The binder covers a surface built from helices, loops and some strand on a cyclic nucleotide-binding domain-containing protein from Pseudomonadota. It is a nanobody of 115 residues, numbered sequentially rather than by an antibody scheme. Every structure and outcome here is computed, and none has been tested experimentally.

Target: MMMDDLILQTLRNSTLTEELRDAEIEELANIITVHEYKAGEYLLQPGNSMLRNTLMILATGEVEATATLDGEKATLHLLQPGDLAGIITFVGGSAAQISATVVAKTNSKMLLLDRSRLESFLSTNPAIVYYVMRGIVRHVHGIVRRMNMQSVEMSNYIYQQGGRY

Starting nanobody: QVQLVESGGGLVQAGGSLRLSCAASGFSSEFDRMAWYRQAPGKEREWVAAISAVTDREKYADSVKGRFTISRDNAKNTVYLQMNSLKPEDTAVYYCYVKWDLKYWGQGTQVTVSA

Modelled complex:
């Protein structure tokens, strides 16, 4: 697959561009670069501020996000093509920190979107900036929805087991 | 339990048409997005088309643009893929995909396009 085709198909398949028209997706593609990661290679880790202002979109391969809670590692999310990484530092203020480790599980290709290049559209086509940021909010809303459903599932499990004591 | 059931696959001659359907059940609320993917023998699964629940905009892979049309019926929680001007290169297992709280996949339906 040609590099330009990979960028466009990945963008069209992403929640990031859900509210963009095809012409706007093509403009966005022009400011995106591709980076390749070998299996086992780290994309993001706490304490490393590289790519702090870069949104990452998985194009091919598999990528895993993990976090440490009370000394224990836990898998937060297995990313699939179209999924995002690096959201918090991309949209956050000066206090935002990388809190998860992101690692390639297989040989993977990532789209990289630099924040300042995205913001250059504010003068030429501000709708792109607005709808990309709305796409990020929708992605986060999906995460919150899953957390809420997990809470409901746990509550239902307790009630099915409930009253034992 | 969320379930996706594809139908409408089959054997067709090049230049022909097929209409795929995917009925979704087990949702307690609205879903964000429905899509079709396909996987040819020995190849990676690839995205084909998607329709947004938010904007109703259709998006297509370049290889199918102008030949395939995605649509949906929200009352039936069903997504369709109208496939026209089929080519042997379109031969694949076609998978329905829905994003809600998680990502859900159907079992697939075979489409075979003979020369």
């Amino acid at each position: 697959m040609m590099m330009d085709d990979l960028i466009l198909q990945t963008l069209r398949n992403s929640t990031l561009t859900e509210e963009l028209r095809d012409a706007e997706i093509e403009e966005l593609a022009n400011i995106i670069t591709v980076h390749e990661y070998k299996a086992g290679e780290y994309l993001l880790q706490p304490g490393n501020s590289m790519l702090r202002n870069t949104l990452m979109i998985l194009a091919t391969g598999e990528v895993e996000a993990t976090a440490t809670l009370d000394g224990e590692k836990a898998t937060l999310h297995l990313l699939q093509p179209g999924d995002l990484a690096g959201i918090i530092t991309f949209v956050g203020g000066s206090a935002a920190q990388i809190s998860a480790t992101v690692v390639a599980k297989t040989n993977s290709k990532m789209l990289l979107l630099d924040r300042s290049r995205l913001e250059s559209f504010l003068s030429t086509n501000p709708a792109i900036v607005y709808y990309v940021m709305r796409g990020i909010v929708r992605h986060v809303h999906g995460i919150v929805r899953r957390m809420n459903m997990q809470s409901v599932e746990m509550s239902n499990y307790i009630y099915q087991q409930g009253g034992r004591y | 339990q969320v379930q996706l059931v594809e139908s409408g696959g089959g054997l067709v001659q090049a230049g022909g048409s097929l209409r795929l359907s995917c009925a979704a059940s087990g949702f307690s609320s609205e879903f964000d997005r429905m899509a079709w993917y396909r996987q040819a023998p020995g190849k990676e699964r690839e995205w084909v088309a998607a329709i947004s629940a938010v904007t109703d905009r259709e998006k297509y892979a370049d290889s199918v643009k102008g030949r395939f049309t995605i649509s949906r019926d929200n009352a039936k929680n069903t997504v369709y893929l109208q496939m026209n001007s089929l080519k042997p290169e379109d031969t694949a297992v076609y998978y329905c995909y829905v994003k809600w709280d998680l990502k859900y996949w159907g079992q697939g339906t075979q489409v075979t396009v003979s020369a």

Each variant edits the nanobody and is compared with the parent sequence, the best design so far.

## Variant 1

Phe31Asp changes CDR1, while Lys99Asn and Asp101Leu change CDR3. The old residues have no assignable contacts, because the starting nanobody cannot be placed reliably. The variant is predicted to improve binding and becomes the parent sequence. Only Leu101 makes steady contact, resting against target Arg145 and Met149. Leucine plausibly suits their aliphatic portions, although the three edits share the credit.

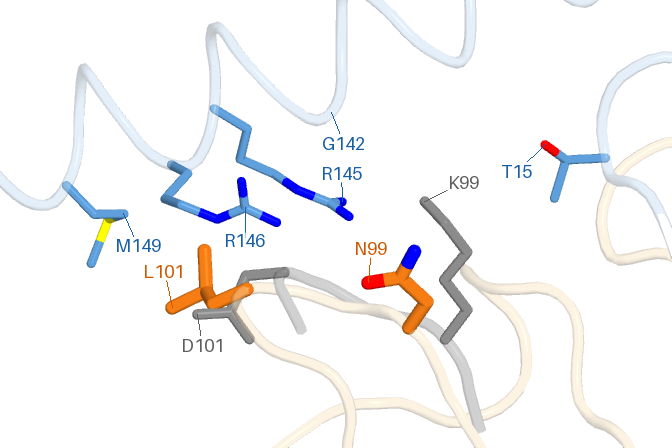
Asp101Leu and Lys99Asn near target Arg145, Arg146 and Met149, with old side chains gray, new ones orange and target residues blue. Throughout, dashed lines are the polar contacts of just the one model drawn; the text goes by what most predictions agree on, which may be fewer bonds.

## Variant 2

Arg33Ile replaces a residue that hydrogen-bonds to target Asn13 and lies against Glu18. Thr55Asp, in CDR2, alters a contact with target Glu19. Predicted affinity falls sharply, and no reliable pose remains. Isoleucine cannot supply arginine's hydrogen bonds, and aspartate probably repels Glu19.

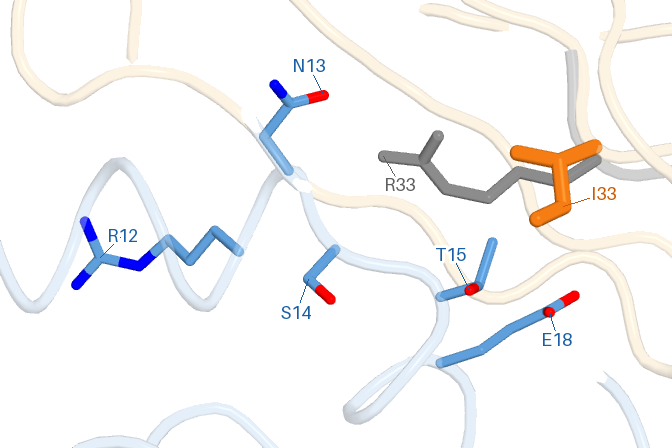
Arg33Ile overlaid on the parent pose, near target Asn13 and Glu18.

## Variant 3

Arg57Asn removes an arginine that hydrogen-bonds to the backbone of target Glu19 but sits near the positive Arg21. Asn99Asp changes a residue with no steady contact. The pair is predicted to impair binding. Asn57 only grazes target Leu20, and binder Ser52 loses its bond to target Glu18. Asp99 approaches target Asp83, so repulsion may contribute.

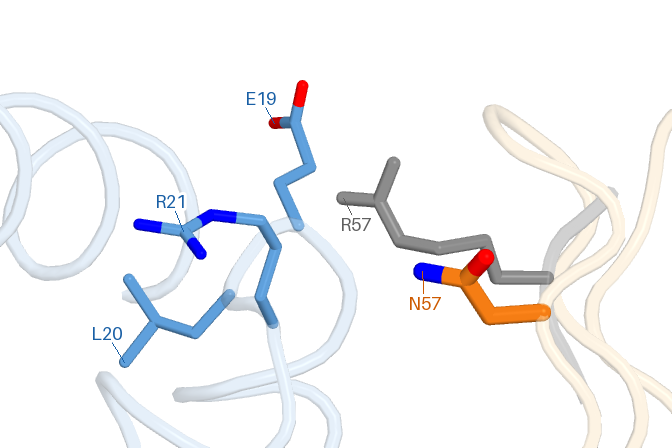
Arg57Asn with target Glu19, Leu20 and Arg21.

## Variant 4

Asp32Glu lengthens a side chain paired with target Arg145, Ser52Ala removes a hydroxyl bonded to target Glu18, and Trp100Tyr replaces a ring that brushes target Arg145 and Arg146. Predicted affinity is probably lower. Glu32 keeps the salt bridge and Ala52 still touches Glu18, but Tyr100 finds no steady partner. Binder residues 55, 57 and 101 also lose contacts, suggesting a general loosening.

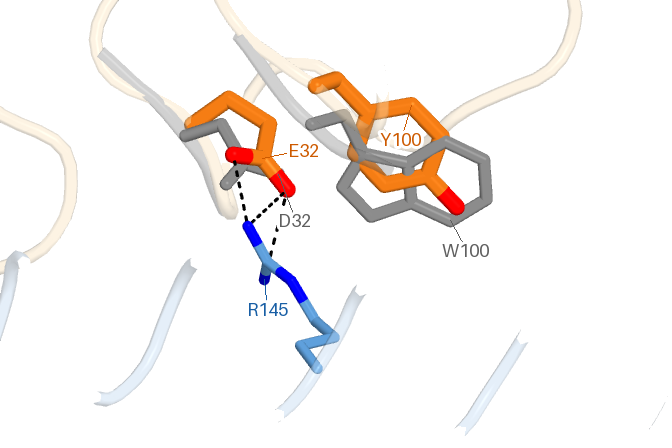
Trp100Tyr and Asp32Glu with target Arg145.

## Variant 5

Ser52Ala and Arg57Asn, which remove side chains bonded to target Glu18 and Glu19, join Lys103Val, at a CDR3 lysine paired with target Asp83. The combination is predicted to diminish binding. Ala52 stays against Glu18 and Asn57 bonds to its backbone, but Val103 has no steady contact. The lost salt bridge is a likely cost.

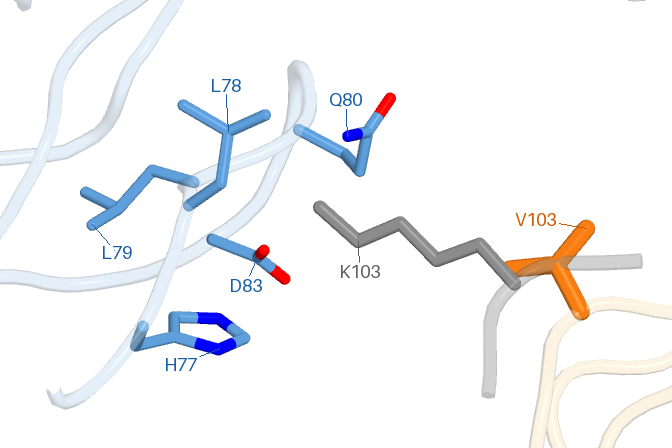
Lys103Val with target Leu78, Gln80 and Asp83.

## Variant 6

Ser52Ala and Thr55Ile alter the contacts with target Glu18 and Glu19, while Trp100Ala removes the ring skimming target Arg145 and Arg146. This is predicted to destabilize the complex severely, leaving no dependable pose. Tryptophan may matter more than its light contacts imply, but the edits cannot be separated.

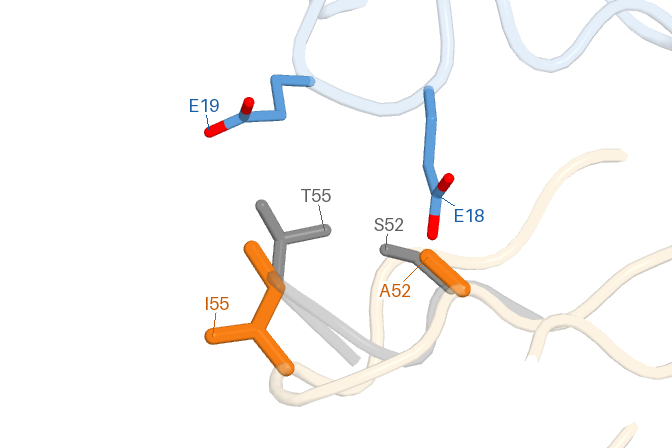
Thr55Ile and Ser52Ala overlaid on the parent pose, beside target Glu18 and Glu19.

## Variant 7

Arg33Leu changes the partner of target Asn13, and Val54Asp a residue against target Glu19 and Arg138. Lys59Phe replaces a lysine that touches target Arg12 and Ile25 and bonds to the backbone of Glu18 and Leu20. Predicted affinity falls steeply, and the nanobody cannot be placed confidently. Neither leucine nor phenylalanine has a side-chain hydrogen-bond donor, which could explain the loss.

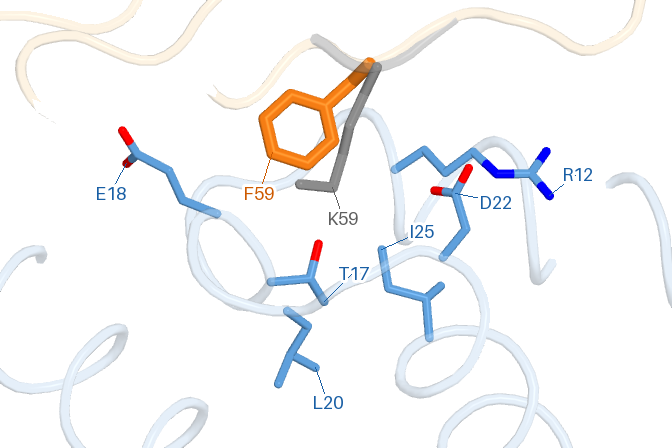
Lys59Phe overlaid on the parent pose, among target Arg12, Glu18, Leu20 and Ile25.

## Variant 8

Arg57Asn, at the backbone bond to target Glu19, comes with Trp100Asp, near target Arg145 and Arg146, and Lys103Arg, at the bridge to target Asp83. Predicted affinity is lower. Asn57 and Asp100 make only glancing contacts, so the new acid gains no salt bridge. Arg103 keeps Asp83 but approaches Arg146, possibly adding repulsion.

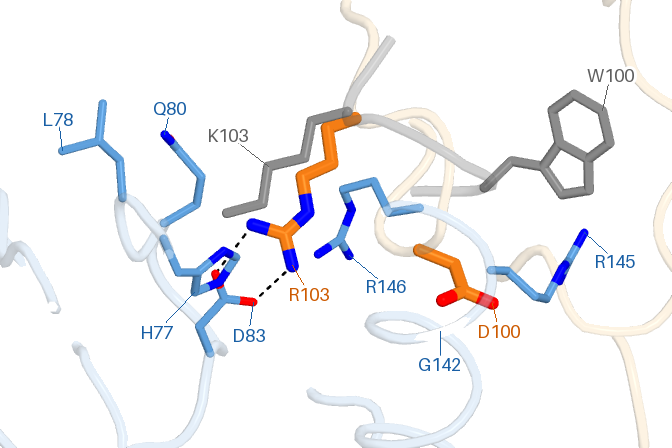
Lys103Arg and Trp100Asp with target Asp83, Arg145 and Arg146.

## Variant 9

Arg57Pro removes the donor to the backbone of target Glu19, and Leu101Ile reshapes the side chain against target Arg145 and Met149. The pair is predicted to impair binding greatly, with no convincing pose. Proline may distort CDR2, or isoleucine's earlier branch may fit poorly.

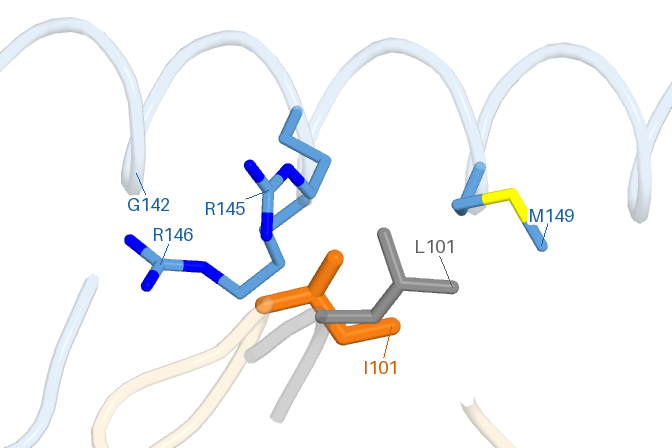
Leu101Ile with target Arg145, Arg146 and Met149.

## Variant 10

Ser52Ala, Thr55Ile and Arg57Asn now come together, replacing CDR2 residues that contact target Glu18 and Glu19. Predicted affinity rises, and all three enter the parent sequence. Ala52 lies against Glu18, Ile55 against Glu19, and Asn57 bonds to the Glu18 backbone, with the like-charge pairing at target Arg21 gone. Binder Arg33 gains a salt bridge to Glu18, and Trp100 reaches target His141.

This differs from variant 5 only in having Ile55 and keeping Lys103, and from variant 6 only in having Asn57 and keeping Trp100. An edit's earlier failures may therefore reflect its companions.

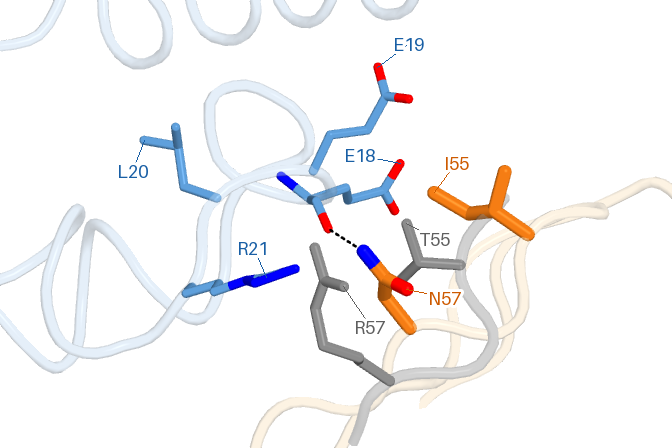
Arg57Asn and Thr55Ile with target Glu18, Glu19 and Arg21.

## Variant 11

Ser28Thr and Leu102Gly change residues without steady target contacts, while Lys103Val removes the lysine that bridges to target Asp83 and lies against Arg146. The variant is predicted to diminish binding drastically, and its placement becomes uncertain. Beyond the lost charge pair, glycine may make CDR3 too flexible.

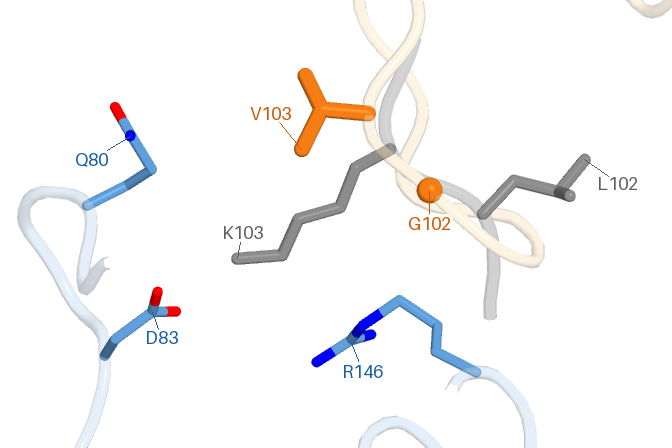
Lys103Val and Leu102Gly overlaid on the parent pose, near target Gln80, Asp83 and Arg146.

## Variant 12

Asp32Glu extends an acid that now has no steady partner, and Lys103Val again removes the bridge to target Asp83. Predicted affinity falls. Glu32 reaches target Arg145 and Val103 touches Gln80, but binder Trp100 loses target Arg138 and His141. The new salt bridge apparently does not offset these losses.

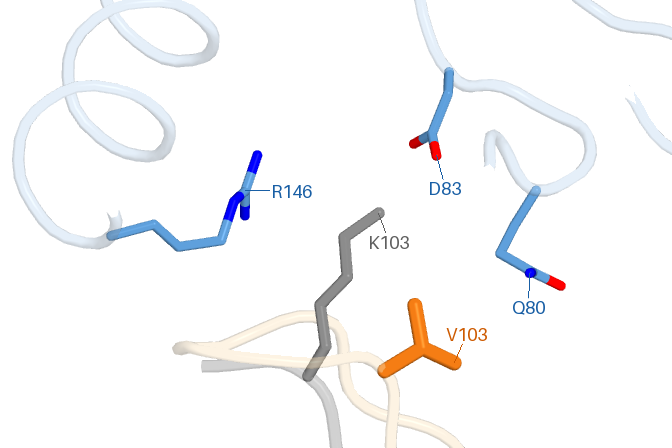
Lys103Val with target Gln80, Asp83 and Arg146.

## Variant 13

Arg33Tyr replaces the partner of target Asn13 and Glu18, Lys59Tyr that of target Leu20 and Ile25, and Leu101Gln the residue against target His141 and Arg145. Predicted affinity is far lower, with no reliable pose. Tyrosine can hydrogen-bond, but probably cannot stand in for flexible, positive side chains here. The more polar residue 101 may also hurt.

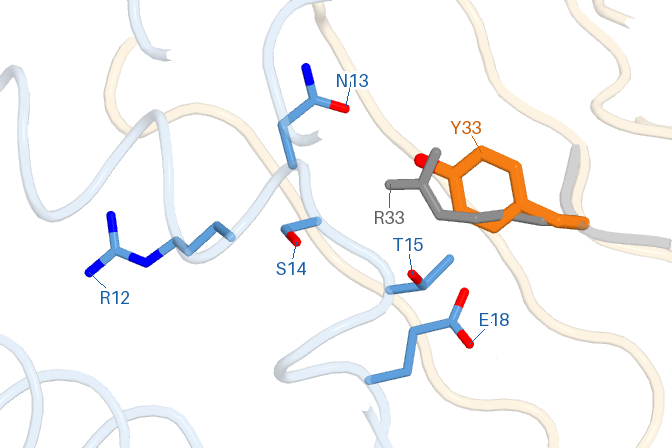
Arg33Tyr overlaid on the parent pose, near target Asn13 and Glu18.

## Variant 14

Val54Gly trims a residue that currently lacks steady contact. Trp100Ala removes a ring that lies against target Arg138 and His141 and bonds to the Arg138 backbone. The edits are predicted to destabilize the complex. Gly54 remains unengaged, Ala100 only brushes target Arg146, and binder Leu101 trades target Arg145 for Met149. Lost aromatic packing is a plausible cause.

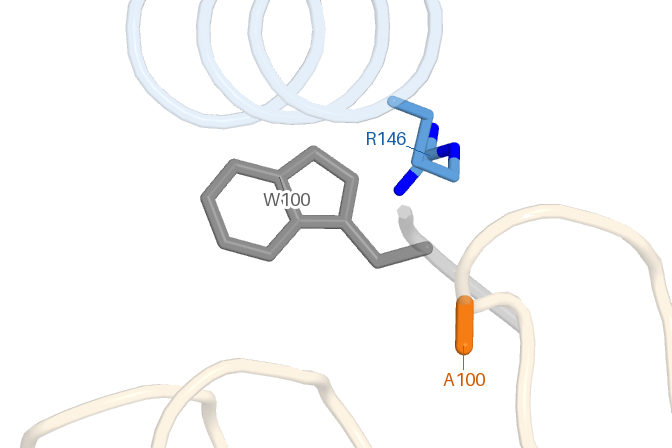
Trp100Ala near target Arg146, with the parent overlaid on the new pose.

## Variant 15

Ala53Leu enlarges a residue whose backbone bonds to target Arg138. Leu101Asn alters the packing against target His141 and Arg145, and Lys103Arg the bridge to target Asp83. Together they are predicted to impair binding markedly. Arg103 retains the bridge, but Leu53 disengages, Asn101 scarcely reaches target Arg146, and binder Trp100 loses Arg138. Weaker contact along this helical region likely contributes.

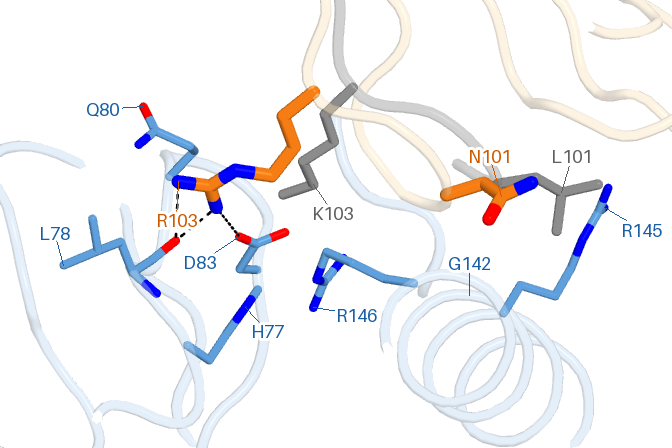
Lys103Arg and Leu101Asn with target Asp83, Arg145 and Arg146.

## Variant 16

Asp32Glu lengthens the unpartnered acid, and Trp100Phe shrinks the ring that contacts target Arg138 and His141. The pair is predicted to boost binding, and both edits join the parent sequence. Glu32 bridges to target Arg145 and Arg146, Phe100 lies against Arg146 and Met149, and binder Leu101 shifts to target Arg146 and Gln150. Binder Ile55 also gains target Arg138.

Glutamate's reach and phenylalanine's nonpolar face seem to suit this helix together. Glu32 brought no predicted gain with other companions, and Tyr100 found no steady contact in an earlier background.

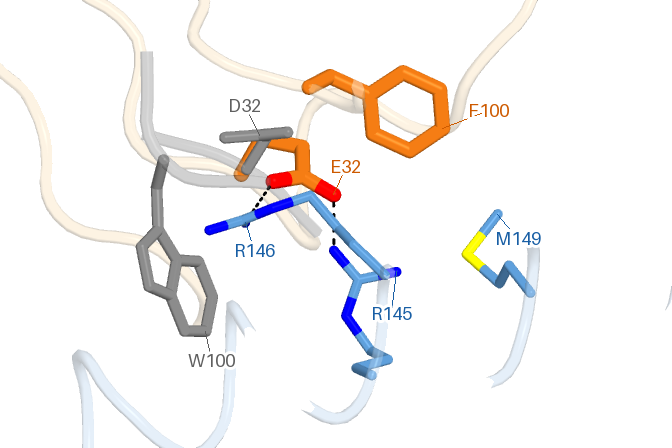
Trp100Phe and Asp32Glu with target Arg145, Arg146 and Met149, the parent overlaid on the new pose.

## Variant 17

Ala52Gly removes the methyl against target Glu18, and Val54Glu charges an unengaged position. Lys103Arg replaces a lysine that contacts target Gln80, Asp83 and the Leu78 backbone. Predicted affinity falls a long way. Gly52 hardly touches Glu18, and binder Arg33 loses its bridge there. Glu54 pairs with target Arg138 but nears Glu19, while Arg103 keeps Asp83 but nears Arg146. Repulsion and looser CDR2 packing may both contribute.

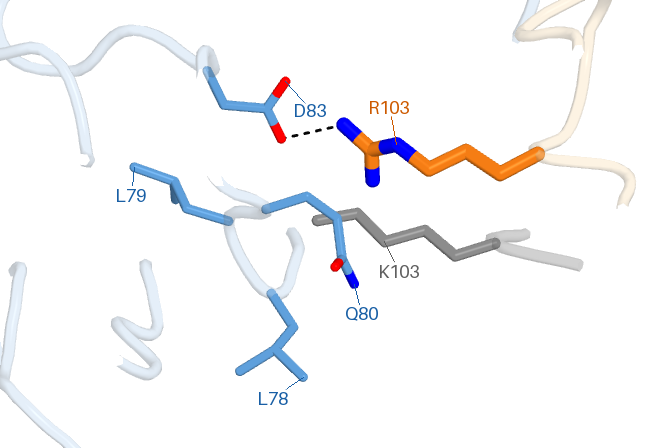
Lys103Arg with target Leu78, Gln80 and Asp83.

## Variant 18

Ile55Thr restores threonine at a position lying against target Glu19 and Arg138, and Lys103Arg again changes the partner of target Leu78, Gln80 and Asp83. Predicted affinity is much lower. Arg103 preserves all three contacts, but Thr55 only skims Arg138, and binder Glu32 loses target Arg146. Reduced packing at 55 may matter, though the contacts hardly explain so large a drop.

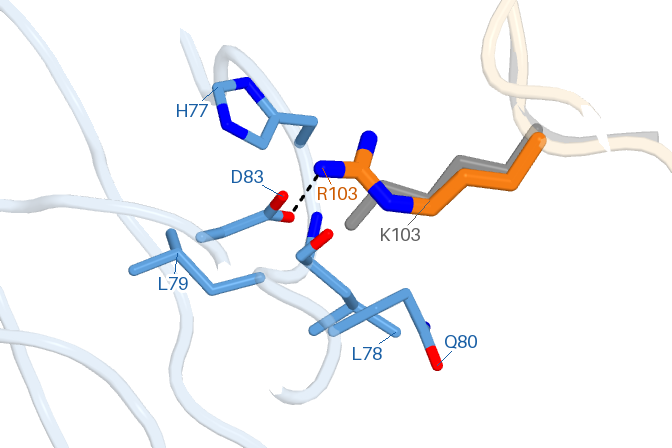
Lys103Arg with target His77, Leu78, Gln80 and Asp83.

## What the target wants

Variant 16 is the best design overall, with a confidently modelled interface and far higher predicted affinity than the start. It carries Phe31Asp, Asp32Glu, Ser52Ala, Thr55Ile, Arg57Asn, Lys99Asn, Trp100Phe and Asp101Leu.

Final nanobody: QVQLVESGGGLVQAGGSLRLSCAASGFSSEDERMAWYRQAPGKEREWVAAIAAVIDNEKYADSVKGRFTISRDNAKNTVYLQMNSLKPEDTAVYYCYVNFLLKYWGQGTQVTVSA

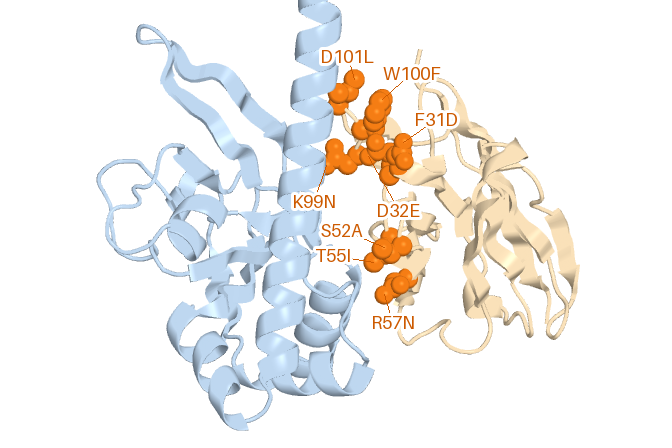
The final complex, with the target pale blue, the binder pale orange and side chains that differ from the start as orange spheres.

Along the target loop from Asn13 to Leu20, the predictions favor hydrogen-bond donors: binder Arg33 for target Asn13 and Glu18, and Asn57 and Lys59 for the loop's backbone. Small Ala52 and larger, nonpolar Ile55 supply packing. The unedited framework helps too, with binder Tyr37 and Trp47 bonding to target Asn13, and binder Asp62 and Lys65 pairing with target Arg12 and Asp22, respectively.

On the target helix bearing Arg145, Arg146 and Met149, they favor a long acid at binder position 32, phenylalanine at 100 and leucine at 101. Target Asp83 is best matched by Lys103.

The predictions argue against replacing Arg33 or Lys59 with hydrophobic or aromatic residues, putting acids near target Glu19 or Asp83, using small or polar residues at 100 or polar ones at 101, and exchanging Lys103 for valine or arginine. Since no edit was tested alone, these preferences are inferred from combinations.